# Nanobody substitutions against a Rhodanobacter glutaredoxin

The target is glutaredoxin from an unclassified Rhodanobacter.

Target sequence: MTLAHPLLSPQPTDAMHIVVYQSEHCPVCRRVTAELVDVCRQLDAATEVREVLAHLEQAARLGITRPPAVIVDGRLFGQGHGVSTKLRRKWLA

Starting nanobody (numbered sequentially, as is the target): QVQLQESGGGLVQAGGSLRLSCAASGTSISSAIAGWYRQAPGKEREFVATITSSGVTKYADSVKGRFTISRDNAKNTVYLQMNSLKPEDTAVYYCAVLDYLRFNPGGFRLYWGQGTQVTVSS

Co-folded model of the target and the binder:
């Protein structure tokens, strides 16, 4: 039991909100999105997955051009094939 | 140069129908994803419908059962058949084409048309 504060929200994820933008038409998106959801679950982050085509105007405003893309607290964190590794390295390494 | 030209908008009574067309030039839509989006005065542009290159369609909940997106690759044109129109459908309708290139992994290009006004009077 890692009871530093298990009944208190983990500090790094207390306010963290992660939105994953993915496309059904992106060959790597299924795998990488699954990896992202797993990382987000480990972070105990509030997580939403969006289809780019249903949110195209907002995706464009966020600078999303290479799904899958990760938005952390409303800002583009990273996008492309390696974004799950980048997220893990930043908060789970 | 890629250009998208919408047409078919106009003024129509509630309950009426319109068919929008989006003619593309400068690129083939046969391998692209196409969609319709709309923007009412004072609101953000919102999703209406998309159609994939293989013909799979998706619709916003507000238009399901009333609107039908289709494509004619030979004419390089995308359509939106709008039936049972309501005043809340009043907006500028925009065609969008997403050119997701398989030889350019990790990238897509998004093209927008100029828009066509649809006004539904009560």
């Amino acid at each position: 039991m890692t009871l530093a504060h298990p009944l208190l929200s983990p500090q790094p994820t207390d306010a963290m909100h992660i939105v994953v933008y993915q496309s059904e038409h992106c060959p790597v998106c299924r795998r990488v999105t699954a990896e992202l959801v797993d990382v987000c679950r480990q972070l105990d982050a509030a997580t939403e997955v969006r289809e780019v085509l249903a949110h195209l105007e907002q995706a464009a405003r966020l600078g999303i051009t290479r799904p899958p893309a990760v938005i952390v607290d409303g800002r583009l964190f990273g996008q492309g094939h390696g974004v799950s590794t980048k997220l893990r390295r930043k908060w789970l390494a | 140069q890629v250009q998208l030209q919408e047409s078919g908008g106009g003024l129509v009574q509630a309950g009426g129908s319109l068919r929008l067309s989006c003619a593309a030039s400068g690129t083939s839509i046969s391998s692209a994803i196409a969609g319709w989006y709309r923007q009412a005065p004072g609101k953000e542009r919102e999703f209406v419908a998309t159609i994939t290159s293989s013909g799979v369609t998706k619709y916003a909940d507000s238009v399901k059962g009333r609107f039908t997106i289709s494509r004619d690759n030979a004419k390089n044109t995308v359509y939106l058949q709008m039936n049972s129109l309501k005043p809340e459908d009043t907006a500028v309708y925009y065609c969008a084409v997403l050119d997701y290139l398989r030889f350019n992994p990790g990238g897509f290009r998004l093209y927008w048309g100029q828009g066509t006004q649809v006004t539904v009077s009560s």

The structures and binding effects described here all come from computation, not from measurement.

## CDR2 beside target L53

The first step is T50V, and predicted binding of the target deteriorates. In the parent, here the starting design, T50 of CDR2 only grazes target L53. Valine is about the same size but has a methyl in place of the hydroxyl, and the variant cannot be docked with confidence. Such a light contact does not explain the loss. The starting design remains the parent.

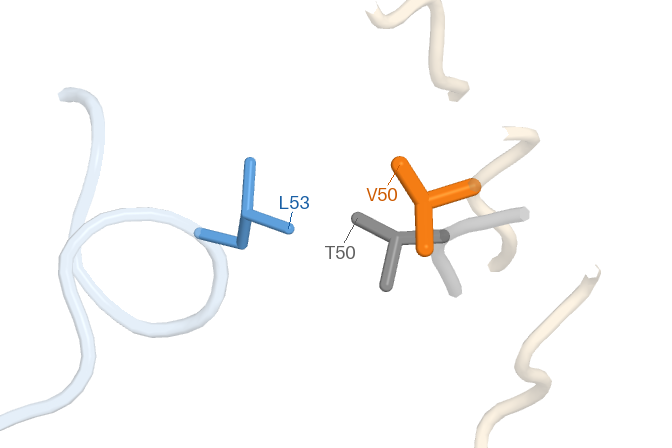
T50V beside target L53, with the old side chain in gray, the new one in orange and target residues in blue. The close-ups each come from a single predicted structure, whose polar contacts are dashed; some don't hold up in repeat predictions, and the text doesn't count them.

## CDR3 against the target's helix and T65 loop

For L110M, the model indicates essentially unaltered binding. L110 in the binder's CDR3 rests against L56 in a target helix. Methionine keeps that contact and also reaches target A60, a turn further along. Either hydrophobic side chain seems adequate here, and the parent keeps its leucine.

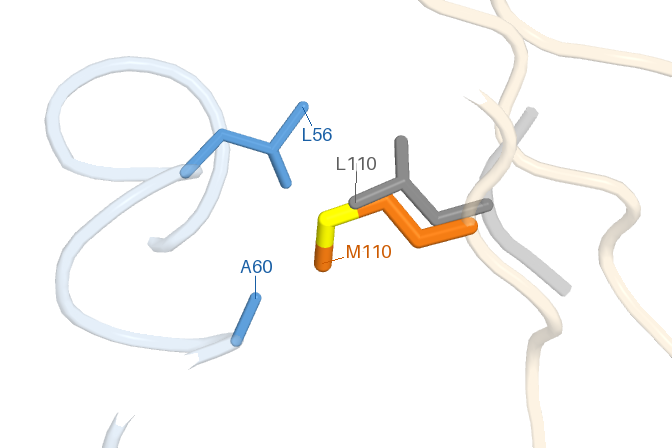
L110M with target L56 and A60.

As a result of F108T, predicted affinity decreases. F108 of CDR3 lies against T65 and P67 in a target loop, and its main chain forms a hydrogen bond with that of T65. With threonine there is no reliable model of the complex. A small polar side chain probably cannot cover the surface that the ring does, and the substitution is dropped.

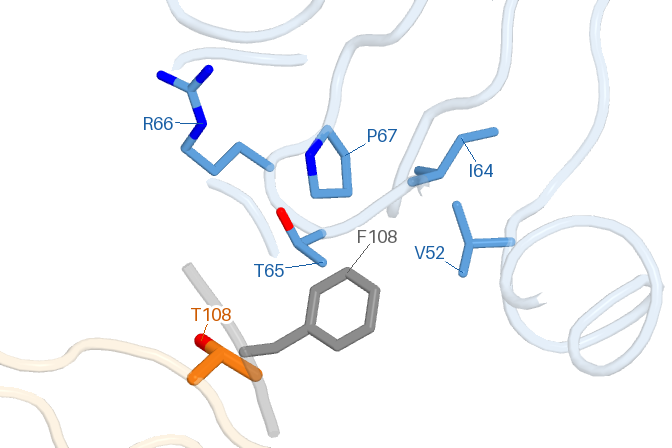
F108T overlaid on the parent's pose, with target V52, I64, T65, R66 and P67.

Modelled binding also deteriorates after F108L. Leucine keeps the position hydrophobic, yet the ring's contacts with target T65 and P67 again give way to an uncertain placement. Aromatic rings often stack well on proline, so a broad, flat face may matter here. F108 stays.

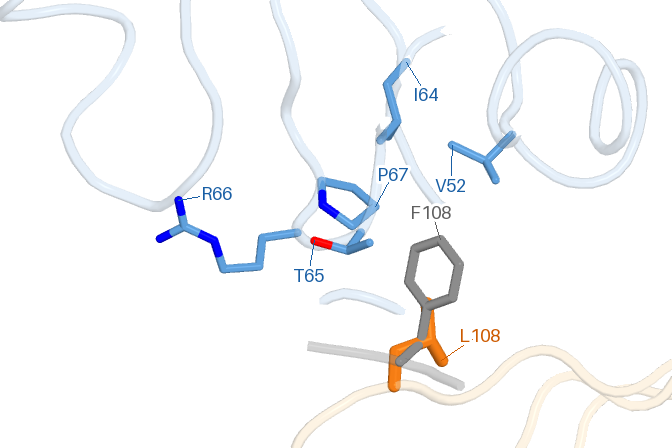
F108L overlaid on the parent's pose, with target V52, I64, T65, R66 and P67.

## CDR3 and CDR1 around target L53

The prediction for L98D is impaired binding. The binder's L98, in CDR3, makes a nonpolar contact with target L53, while the aspartate variant finds no convincing binding position. A carboxylate next to a leucine would likely lose water without gaining a polar partner. The parent is unchanged.

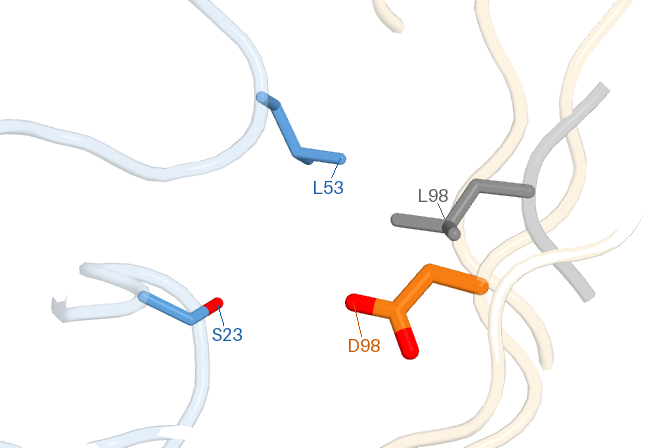
L98D with target S23 and L53.

With I33Q, computed affinity decreases. I33 in the binder's CDR1 lies against both H25 and L53 of the target, spanning a loop and a helix. Glutamine leaves the binding mode unresolved, plausibly because a flexible, polar side chain is a poor replacement for compact hydrocarbon. The parent retains I33.

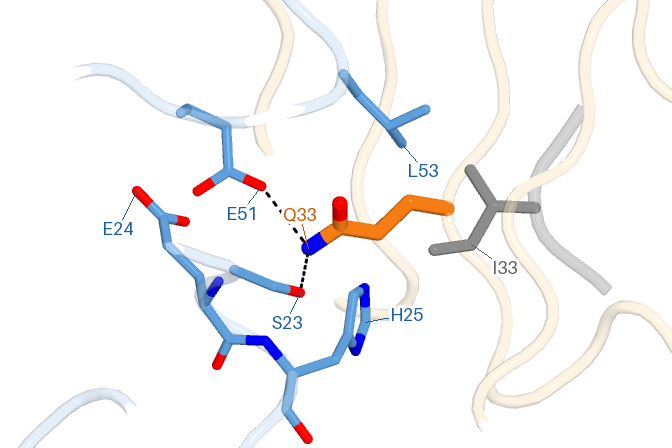
I33Q with target S23, E24, H25, E51 and L53.

After L98I, predicted binding improves greatly. Where leucine meets target L53, isoleucine meets both L53 and L56. Elsewhere, the binder's framework residue R45 gains a backbone hydrogen bond to target E57.

The two side chains are isomers, so the gain presumably comes from shape. Isoleucine branches at the beta carbon, which suits extended backbone and may seat this part of CDR3 better against the helix. The L98I design becomes the parent.

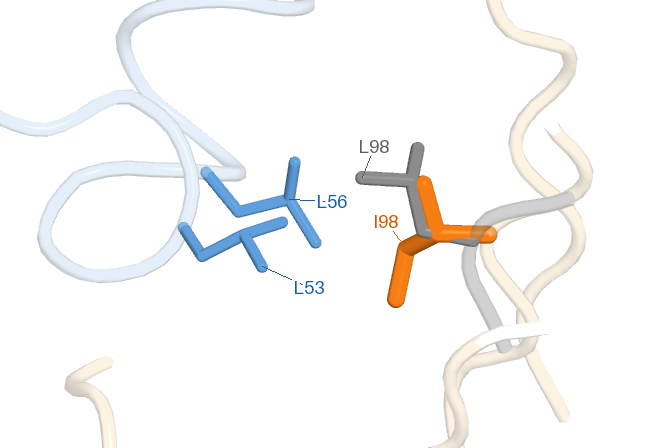
L98I with target L53 and L56.

## CDR2 beside target H25

The model shows binding about unaltered by T52S. The binder's T52, in CDR2, only brushes target H25, and serine does the same, so the missing methyl seems to matter little. Framework W112 loses the contact it makes with target E57 in the parent, at no evident cost. T52 stays.

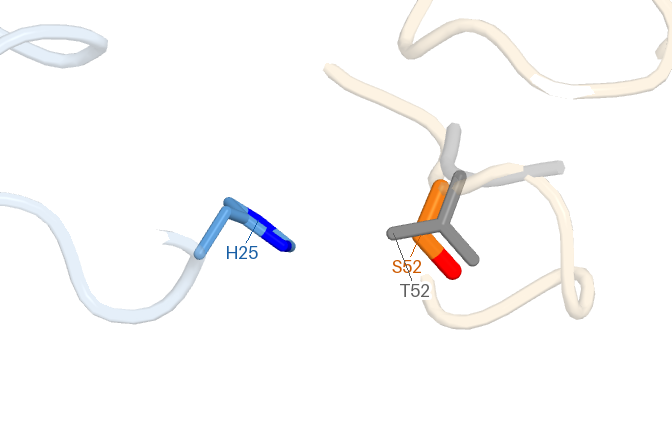
T52S beside target H25.

## CDR3 along the T65 loop

As a result of F108L, now on the L98I parent, predicted affinity decreases. In this parent, F108 reaches target V52 as well as T65 and P67. Leucine keeps the T65 and P67 contacts and the main-chain hydrogen bond, but no longer reaches V52.

The contact between binder W112 and target E57 also goes, though it does so with T52S too. The loss of the ring is the likelier cause, and the substitution is not kept.

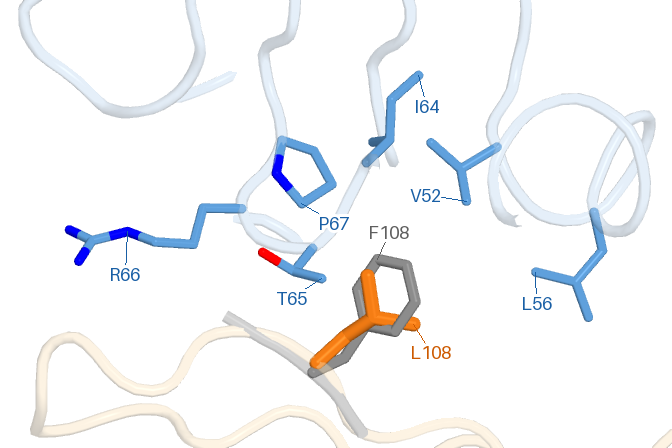
F108L with target V52, L56, I64, T65, R66 and P67.

Modelled binding deteriorates after G106M. G106 of CDR3 skims target T65, R66 and P67, whereas M106 makes a backbone hydrogen bond to T65. Binder T50 settles against target L53, and binder W112 parts from target E57. These changes do not clearly explain the result. The loop may need glycine's conformational freedom or lack of bulk, and the parent keeps it.

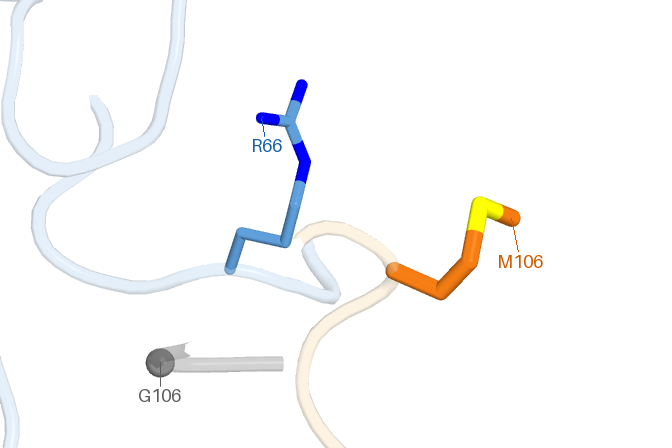
G106M near target R66, with the parent overlaid on the variant's pose.

## CDR3 around target L56

The prediction for A96S is impaired binding. A96, at the base of the binder's CDR3, makes only slight contact with target L56, as does serine. Binder W112 again loses target E57. A hydroxyl may be unwelcome in this nonpolar spot, but the contacts give no clear reason. A96 is retained.

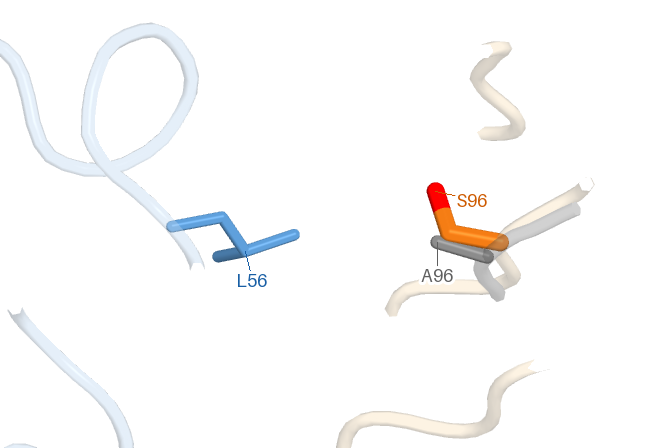
A96S beside target L56.

With I98V, computed affinity holds. Valine, one carbon smaller, keeps the contact with target L53 and gives up the one with L56. That suggests the large gain from L98I owes more to the beta branching that isoleucine and valine share than to reaching L56. With no clear advantage to valine, the parent keeps I98.

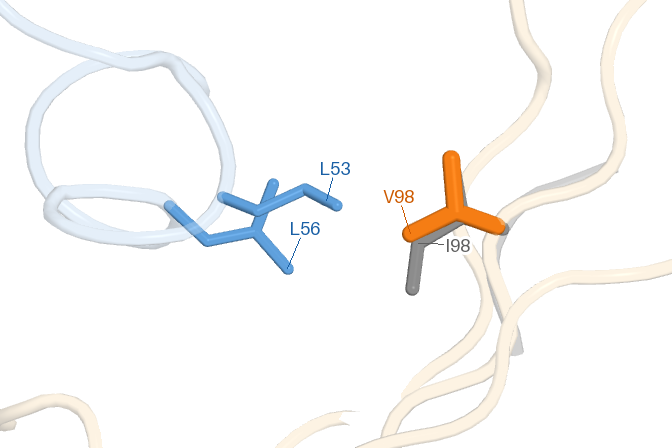
I98V with target L53 and L56.

Predicted binding remains comparable after L110F. Like methionine earlier, phenylalanine preserves the leucine's contact with target L56 and adds A60. The site appears to accept hydrophobic side chains of several shapes without rewarding the extra reach, so L110 stays.

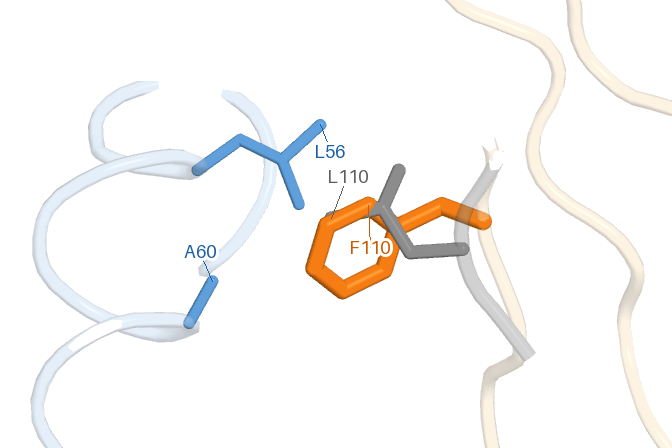
L110F with target L56 and A60.

## CDR1 and CDR2 at the E24–H25 loop

For I33H, the model indicates severely impaired binding. Isoleucine fits against target H25 and L53, but the histidine variant has no dependable docked arrangement. Both this flat, polar ring and the earlier glutamine fare poorly, which points to a need for a nonpolar side chain of about isoleucine's shape. The parent is unchanged.

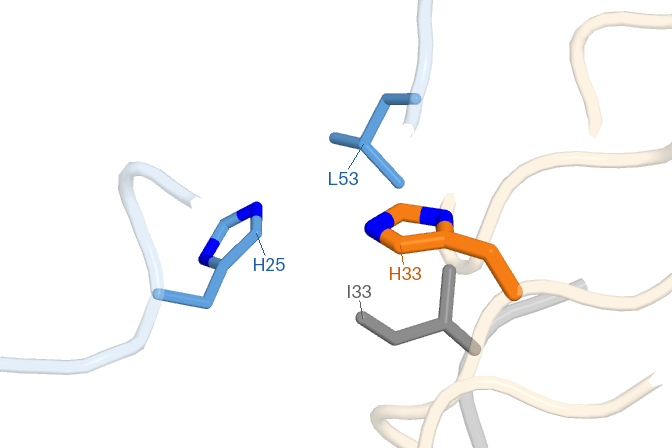
I33H with target H25 and L53.

As a result of K58L, predicted affinity decreases. K58 in the binder's CDR2 forms a salt bridge with target E24. Leucine cannot, and it rests against target E51 instead, a nonpolar group beside an acidic one.

Other contacts shift as well. Binder T50 and T52 move against target L53 and H25, respectively, while binder I98 loses target L56, F108 loses V52 and W112 loses E57. The charge pair may help hold the whole binder in register, and K58 is kept.

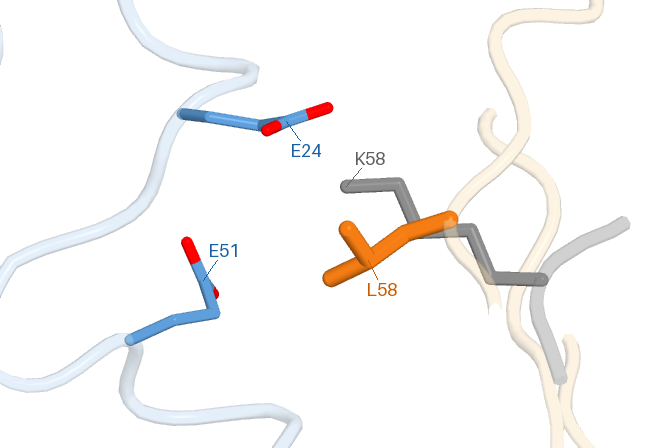
K58L with target E24 and E51.

## CDR3 between target V52 and P67

Modelled binding deteriorates sharply after F108T on the L98I parent. Phenylalanine contacts target V52, T65 and P67 and bonds to the T65 main chain, while threonine again yields no trustworthy complex. The better fit at binder position 98 apparently cannot make up for losing the ring, so F108 stays.

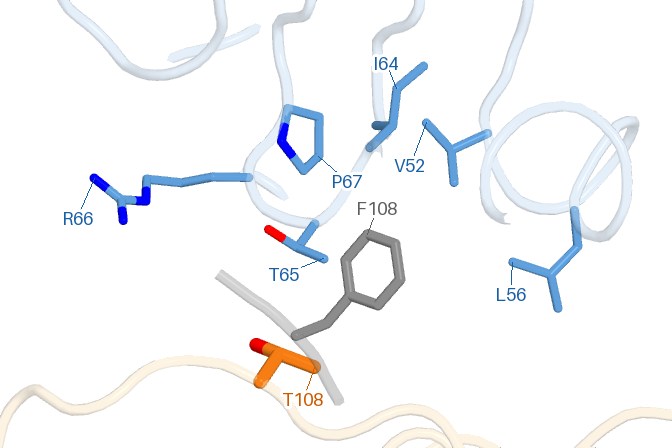
F108T overlaid on the parent's pose, with target V52, L56, I64, T65, R66 and P67.

The prediction for F108Y is improved binding. Tyrosine keeps the ring's contacts with target V52, T65 and P67, along with the main-chain hydrogen bond to T65. It adds a hydrogen bond to the backbone of target I64, presumably through its hydroxyl. Nearby, binder P105 gains both a backbone hydrogen bond and close contact with target H81.

Unlike leucine or threonine, tyrosine preserves the aromatic surface, and its polar tip has a partner, which probably accounts for the gain. This substitution is carried forward.

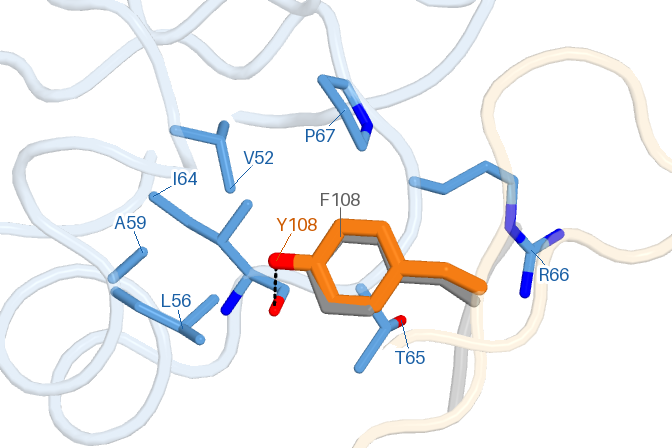
F108Y with target V52, L56, A59, I64, T65, R66 and P67.

## The whole interface

The best design overall is L98I/F108Y. It is predicted to bind far better than the starting nanobody, though its modelled interface is only moderately confident.

Final sequence: QVQLQESGGGLVQAGGSLRLSCAASGTSISSAIAGWYRQAPGKEREFVATITSSGVTKYADSVKGRFTISRDNAKNTVYLQMNSLKPEDTAVYYCAVIDYLRFNPGGYRLYWGQGTQVTVSS

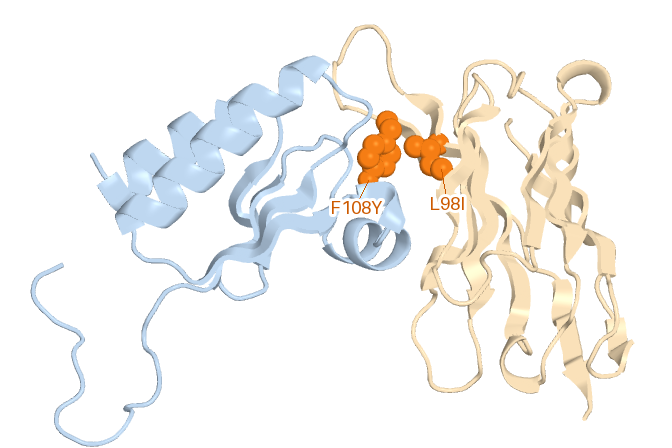
The final complex, with the target in pale blue, the binder in pale orange and the side chains changed by L98I/F108Y as orange spheres.

On the target's L53–L56 patch, the predictions favor hydrophobic side chains of the right shape. Binder position 98 does best with beta-branched isoleucine or valine, and position 33 with isoleucine between target L53 and H25. Position 110 is more permissive, with leucine, methionine and phenylalanine about equal.

At target V52 and the I64–P67 loop, they favor an aromatic ring at binder position 108, preferably tyrosine for its bond to the I64 backbone. Opposite target E24, they favor keeping the positive charge of binder K58.

Several residues that are never substituted also contribute to the final model, so their importance is untested. Binder Y37, F47 and W112 lie along the target's L53–E57 stretch, and Y37 hydrogen bonds to the L53 backbone. Binder R45 forms a salt bridge with target E57, and binder E44 hydrogen bonds to target Q58. In CDR3, Y100 meets target S23 and H25, and P105 meets target H81.

The predictions argue against polar or charged replacements at binder positions 33 and 98, and against smaller, nonaromatic side chains at 108. They also favor leaving the binder's T50, A96 and G106 alone, since each is costly to change in the one way tried, despite only light contact with the target.